Scientist: The target is the probable chorismate pyruvate-lyase of Pseudomonas putida: MQVVYNFSQPGLQWKQSDHLRSLMTVTSRDWLLDRGSLTRRLRVLSDDDLEVVPLREEVGVILPHEADVLGLQLGAIGGVREVYLVGFGRPWVFARSIIVNSGSIEEGSALLQLGNMPLGDLLFGDGSFQRSEIEVCRYHDACNASARSTYPLWARRSVFKREKMHVLVQEMFLPALWEEMS

The starting design is a 71-residue minibinder: MKFKLDDELYNMLLDFAKSVVKNSSDEEINAGLYFLDFLEGGVDSKEDYEKFDELFEIFYKIIDERKKAEQ

Structure prediction before any mutation:
């Protein structure tokens, strides 16, 4: 994969999904606003040929917009996990998750050692997490825009909460996913 | 603070976008796109959101044409 995606782009504007619902196609709205397990949907789409490719698993300083949505101060530290969700050998989703646990460093550390296990399996496993409303943003990268791209990429985020554990999940829907469904 | 995206402002943004795409580096083009995203946060009607969506579509079409010409 030659393209590097990230959520550190200056100027990302996270917006309430209800404000932008009319701008989404029927297909993109169905995926962006689905409150179910994205991983489970991708397994169905890939005929169970979904691979989790870990890119980053560490403890570090989180981004300002991440700290803000988590109710933390600038410079906050959290567990950072970045993966591609790959279907039929093509990257379908770039996911960046932030794990904060004020009650137990060991529980946070266990989540950082998931390797190729999708985080969604944990978050949706027993229904113990409460999920915030979904926010969406446009991701622009003119350097990597292709002739086949007629719009920016969509990304979404929400916060999953269980007791003192907060997990921010950010998912960018990549061109290969939409091409698979066209 | 909220504003309305009237025809005059829309056309100014469209002209600005065309100038930026044709005359600027990829980094400056990206900055312009995120500036439009920021401005979109200042409107609150479906009509104005749709007008911004049209601007983004035009912006990306021009970027695509520029990249083909640079081949």
């Amino acid at each position: 994969m030659q393209v590097v995606y990230n959520f550190s782009q200056p100027g990302l504007q996270w917006k309430q999904s209800d404000h932008l619902r009319s701008l989404m196609t029927v297909t993109s709205r169905d995926w962006l606003l689905d409150r179910g397990s994205l991983t489970r949907r991708l397994r169905v789409l890939s005929d169970d040929d979904l691979e989790v490719v870990p890119l980053r698993e560490e403890v570090g300083v989180i981004l300002p917009h991440e700290a803000d949505v988590l109710g933390l101060q600038l410079g906050a530290i959290g567990g950072v996990r970045e993966v591609y969700l790959v279907g039929f050998g093509r990257p379908w989703v770039f996911a960046r998750s932030i794990i904060v646990n004020s009650g137990s460093i060991e529980e946070g550390s266990a989540l950082l050692q998931l390797g190729n296990m999708p985080l969604g399996d944990l978050l949706f496993g027993d229904g113990s997490f409460q999920r915030s409303e979904i926010e969406v943003c446009r991701y622009h990268d003119a350097c990597n825009a292709s002739a086949r791209s007629t719009y920016p990429l969509w990304a979404r985020r929400s916060v999953f909460k269980r007791e003192k554990m907060h997990v921010l999940v950010q998912e960018m829907f990549l061109p290969a996913l939409w091409e698979e469904m066209s | 603070m909220k504003f309305k995206l009237d025809d005059e402002l829309y056309n100014m943004l469209l002209d600005f976008a065309k100038s930026v795409v044709k005359n600027s580096s990829d980094e400056e083009i990206n900055a312009g796109l995120y500036f439009l995203d920021f401005l979109e946060g200042g409107v609150d009607s479906k009509e104005d959101y749709e007008k911004f969506d049209e601007l983004f579509e035009i912006f990306y079409k021009i970027i695509d044409e520029r990249k083909k010409a640079e081949q």

Where do they meet?

Colleague: The structures here are computed, and every effect on binding is a prediction drawn from them rather than a measurement. The binder's second and third helices face a site made mostly of target loops, around Gln9 to Lys15 and His140 to Pro152. The target also contributes Arg138 and Tyr139 from a strand, and a helical patch from His19 to Leu23. Each trial alters the parent sequence, meaning the best design so far.

Scientist: Does the Asp26→Tyr variant show enhanced affinity over the starting design?

Colleague: Yes, predicted affinity is greatly enhanced. In the binder's second helix, Asp26 rests against target Cys143, while tyrosine covers Ala142 as well. A broad ring plausibly suits this small nonpolar patch better than a carboxylate. This becomes the parent sequence.

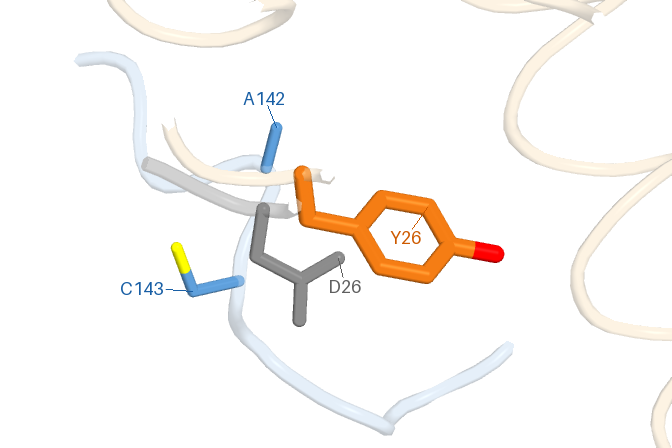
Asp26→Tyr beside target Ala142 and Cys143, with the old side chain gray, the new one orange and target residues blue. In every panel, a dashed line is a polar contact in that particular model; the description keeps to bonds found in a majority of the models.

Scientist: Would Ile63→Ala disrupt binding to the target?

Colleague: No, predicted binding looks undisturbed. Ile63, in the third helix, only grazes target Ala142, and alanine still sits against that residue, so bulk seems dispensable here. The parent sequence stays.

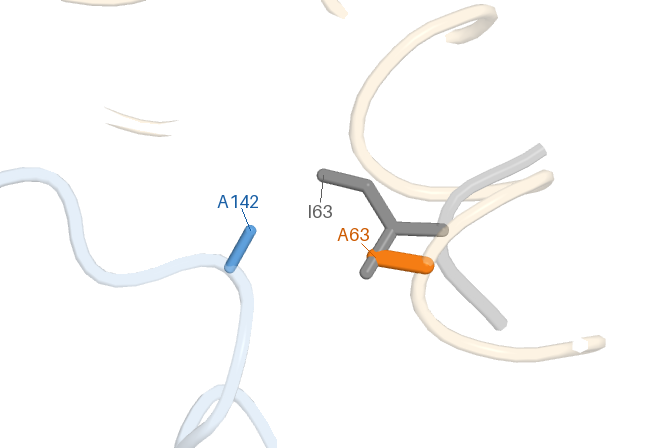
Ile63→Ala near target Ala142, with the old binder laid onto the new pose.

Scientist: What does Tyr49→Ile do to the binder's affinity?

Colleague: It raises predicted affinity. This third-helix position trades packing against target His19 and Leu20 for His19 and Leu23, and a branched hydrocarbon may fit that helical patch better. Elsewhere, binder Glu40 gains a backbone hydrogen bond with target His19, while binder Asp37 loses its hydrogen bond to target His140. The swap is kept.

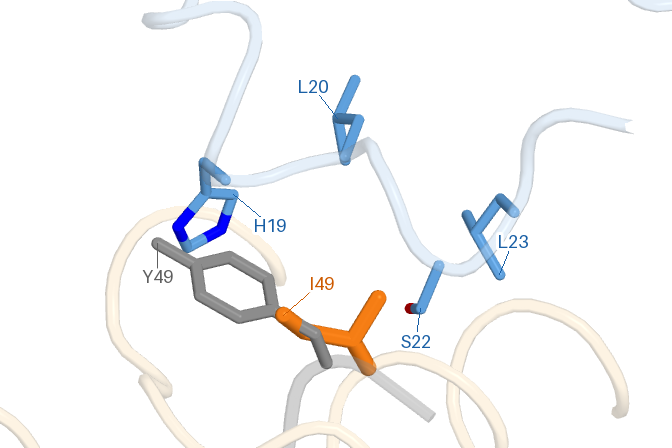
Tyr49→Ile beside target His19, Leu20, Ser22 and Leu23.

Scientist: Does Lys2→His compromise recognition of the target?

Colleague: No, modelled recognition is unaffected. Lys2 lies in a binder loop and merely brushes target His19, and histidine makes no lasting contact. The position looks peripheral, and lysine stays.

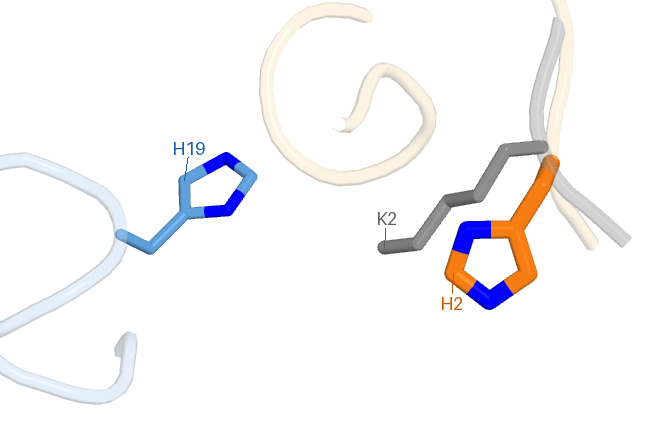
Lys2→His shown with target His19.

Scientist: Does the Tyr34→Lys variant show enhanced affinity over the parent sequence?

Colleague: No, computed affinity is sharply diminished. From the second helix, Tyr34 lies across target Gln9, Gly11, Leu12 and His140, and hydrogen-bonds to the His140 backbone. Lysine offers only a hydrogen bond to Gln9. A long, charged side chain probably fits poorly between these loops, and the swap is dropped.

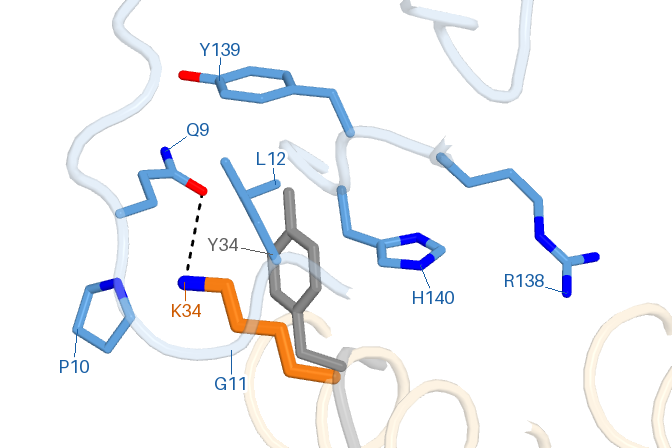
Tyr34→Lys among target Gln9 to Leu12 and Arg138 to His140.

Scientist: Would Tyr34→Asn disrupt binding?

Colleague: No, binding is predicted to stay about the same. Asparagine gives up tyrosine's contacts with target Leu12 and His140, but stays against Gly11 and hydrogen-bonds to Gln9 and the Pro10 backbone. Binder Asn30 and Asp37 also pick up contacts with target His140. A compact, neutral amide can apparently compensate for the ring, though the parent sequence keeps tyrosine.

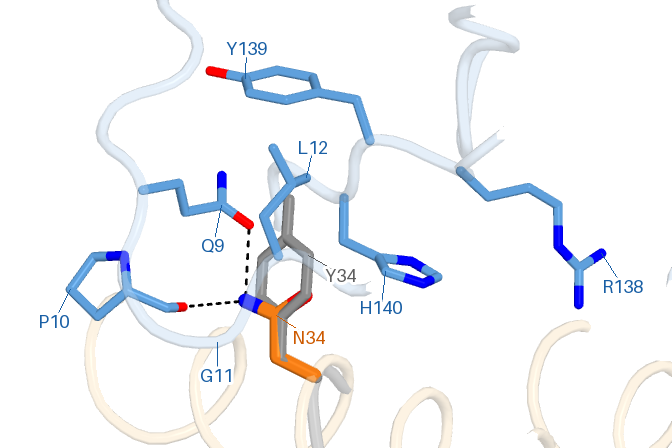
Tyr34→Asn among target Gln9 to Leu12 and Arg138 to His140.

Scientist: What does Tyr26→Ile do to affinity?

Colleague: It lowers predicted affinity. Isoleucine touches target Ala142 and Cys143 just as tyrosine does, so its partners alone don't explain the drop. Nearby, binder Asn30 loses its hydrogen bond to the target Asp141 backbone, and binder Ile63 leaves target Ala142. The ring may help seat this loop, and Tyr26 stays.

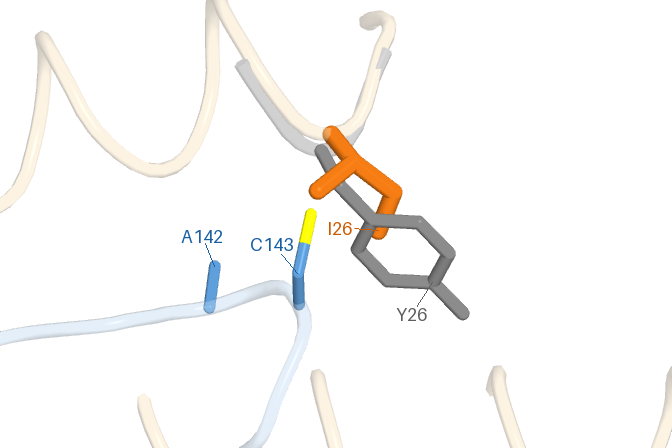
Tyr26→Ile beside target Ala142 and Cys143.

Scientist: Does Asp64→Glu compromise recognition?

Colleague: No, recognition is expected to be unaffected. Either acid, projecting from the third helix, touches target Ala147 and hydrogen-bonds to its backbone. The extra length seems to add little, so the parent sequence is unchanged.

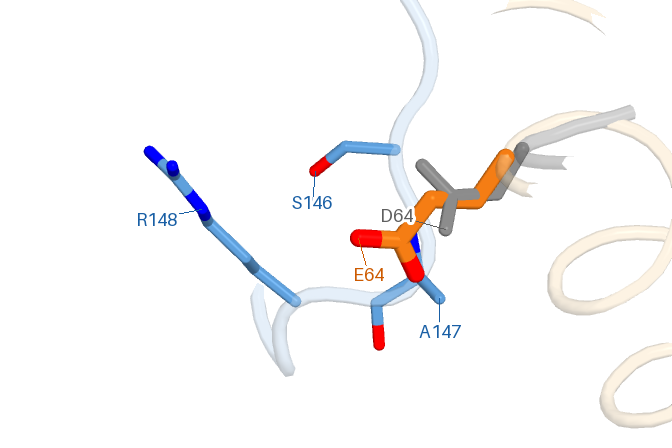
Asp64→Glu near target Ser146, Ala147 and Arg148.

Scientist: Does the Glu50→Lys variant show enhanced affinity?

Colleague: No, predicted affinity is comparable. Both side chains at this third-helix position only skim target Ser22 and Leu23, which may be why reversing the charge matters so little. The swap isn't carried forward.

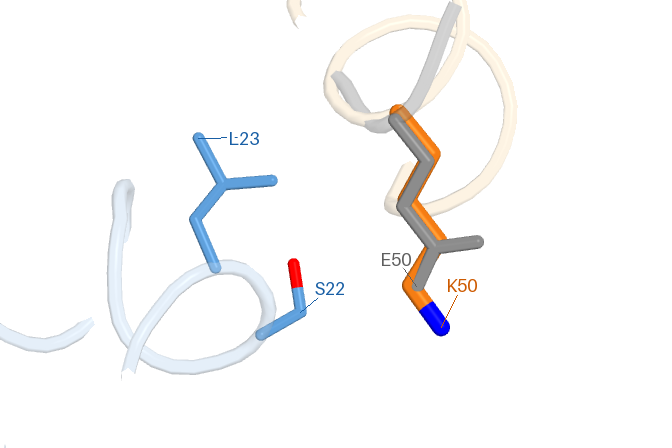
Glu50→Lys near target Ser22 and Leu23.

Scientist: Would Asp37→Tyr together with Val43→Ser disrupt binding?

Colleague: Yes, predicted binding is severely disrupted. In the parent sequence, second-helix Asp37 touches target Gln13 and holds target Lys15 through a salt bridge and a backbone hydrogen bond. Val43, in a binder loop, just grazes target His19. The variant can't be placed reliably on the target, so its contacts are unknown. Losing the charge pairing is a plausible cause, but this trial doesn't separate the swaps. Neither is kept.

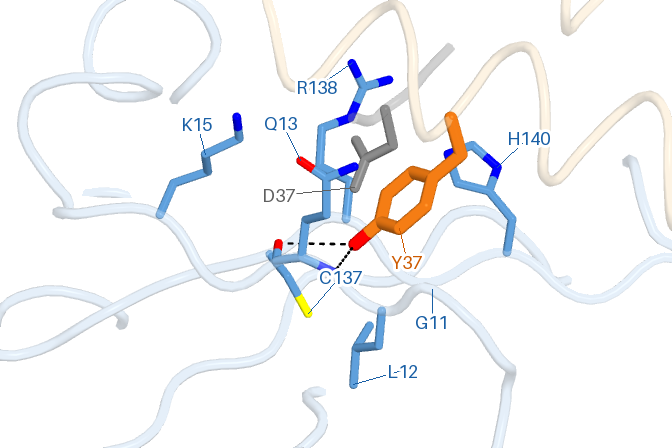
Asp37→Tyr shown with target residues including Gln13, Lys15, Arg138 and His140.

Scientist: What do Val43→His and Lys67→Tyr do to affinity?

Colleague: Together they lower computed affinity. Histidine, like valine, hardly reaches target His19. Lys67, in the third helix, hydrogen-bonds to the target backbone at Ala142, Cys143 and Ala145, whereas tyrosine keeps only the Ala142 bond and leans on target Thr150. An ammonium group may be better at gathering backbone carbonyls, although either swap could contribute. Both are dropped.

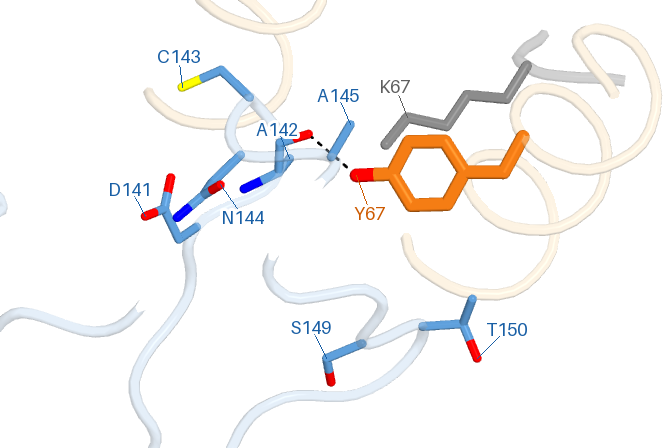
Lys67→Tyr beside target Asp141 to Ala145, Ser149 and Thr150.

Scientist: Does Tyr60→Leu compromise recognition?

Colleague: Yes, modelled recognition is compromised. Tyr60, in the third helix, hydrogen-bonds to target His140 and nestles against target Ala145, Tyr151 and Pro152. Leucine touches only target Ala147. It presumably lacks both the reach and the hydroxyl this spot favors, and tyrosine stays.

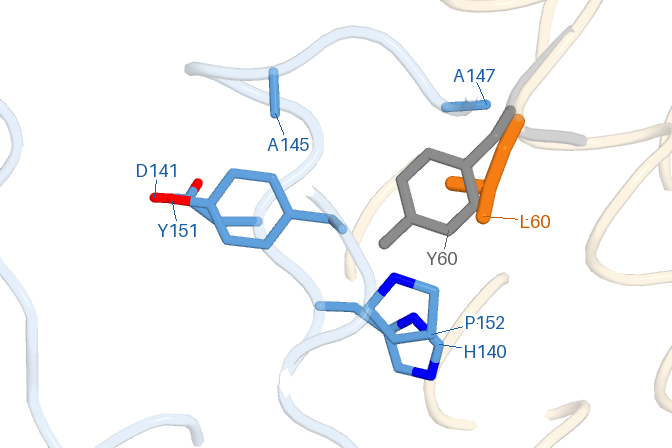
Tyr60→Leu among target residues including His140, Ala145, Ala147, Tyr151 and Pro152.

Scientist: Does the variant with Asn30→Thr and Glu50→Ile show enhanced affinity?

Colleague: Yes, predicted affinity is enhanced. In the second helix, threonine retains asparagine's hydrogen bond to the target Ala142 backbone but loses those to target Gln9 and Asp141. Binder Ile50 settles against target Ser22, which glutamate only skimmed. Better packing may outweigh the lost bonds, but neither swap can be credited alone. Both enter the parent sequence.

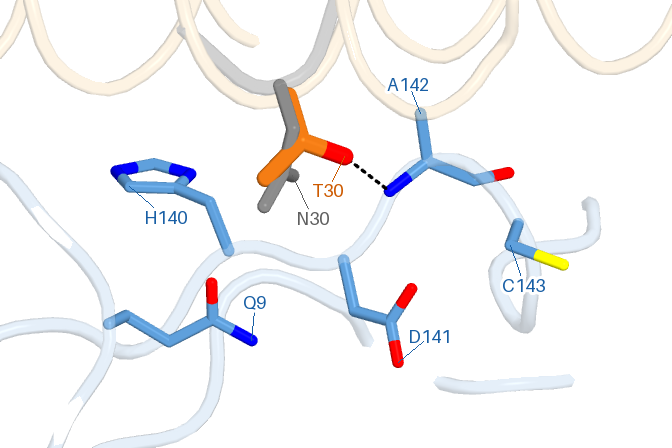
Asn30→Thr near target Gln9 and His140 to Cys143.

Scientist: Would Met12→Ile with Phe56→Ile disrupt binding?

Colleague: No, the pair slightly enhances predicted binding. Position 12, in the binder's first helix, has no stable target contact before or after. In the third helix, Ile56 keeps phenylalanine's contact with target His140 and adds Pro152. Binder Asp37 also shifts its salt bridge from target Lys15 to Arg138, which binder Glu40 releases. The added packing may help, though an indirect effect from Ile12 is possible too. Both are kept.

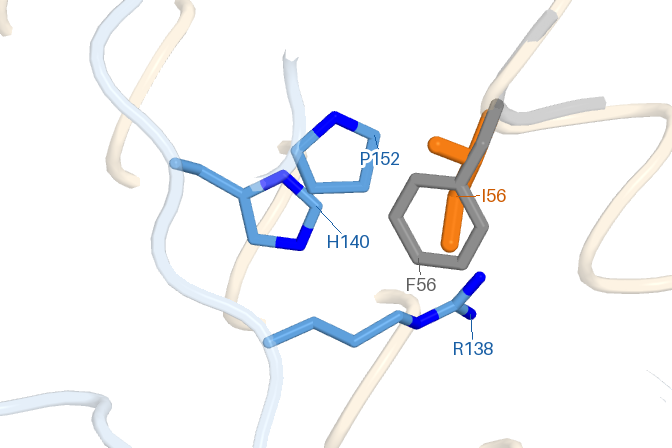
Phe56→Ile beside target Arg138, His140 and Pro152.

Scientist: Which design comes out best overall?

Colleague: The one carrying Met12→Ile, Asp26→Tyr, Asn30→Thr, Tyr49→Ile, Glu50→Ile and Phe56→Ile, which is predicted to bind far better than the start. Its sequence is: MKFKLDDELYNILLDFAKSVVKNSSYEEITAGLYFLDFLEGGVDSKEDIIKFDELIEIFYKIIDERKKAEQ

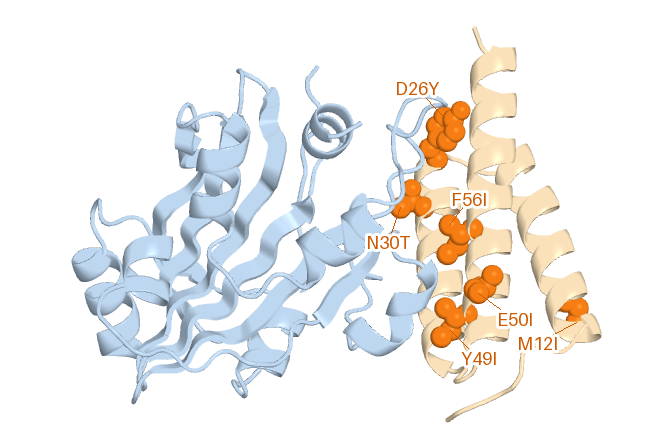
The final complex, with the target pale blue, the binder pale orange and side chains that differ from the start as orange spheres.

Scientist: So what does this target want from a binder?

Colleague: The predictions favor a close fit around the target loop that begins at His140. On the binder, that means tyrosine at 26 over target Ala142 and Cys143, tyrosine at 60 for packing and hydrogen bonding, and probably lysine at 67 to engage the loop's backbone. Position 34 accepts tyrosine or asparagine, both neutral hydrogen-bonding residues, while 49 prefers isoleucine to tyrosine against the target helix. Binder Thr30 with Ile50 is favored as a pair, as is Ile12 with Ile56, more slightly. In the final model, binder acids at 37, 40 and 53 complement target Lys15 and Arg138.

The predictions argue against lysine at 34, isoleucine or aspartate at 26, leucine at 60 and, less certainly, tyrosine at 37 or 67. Binder positions 2, 63 and 64 tolerate the swaps tried but gain nothing meaningful from them.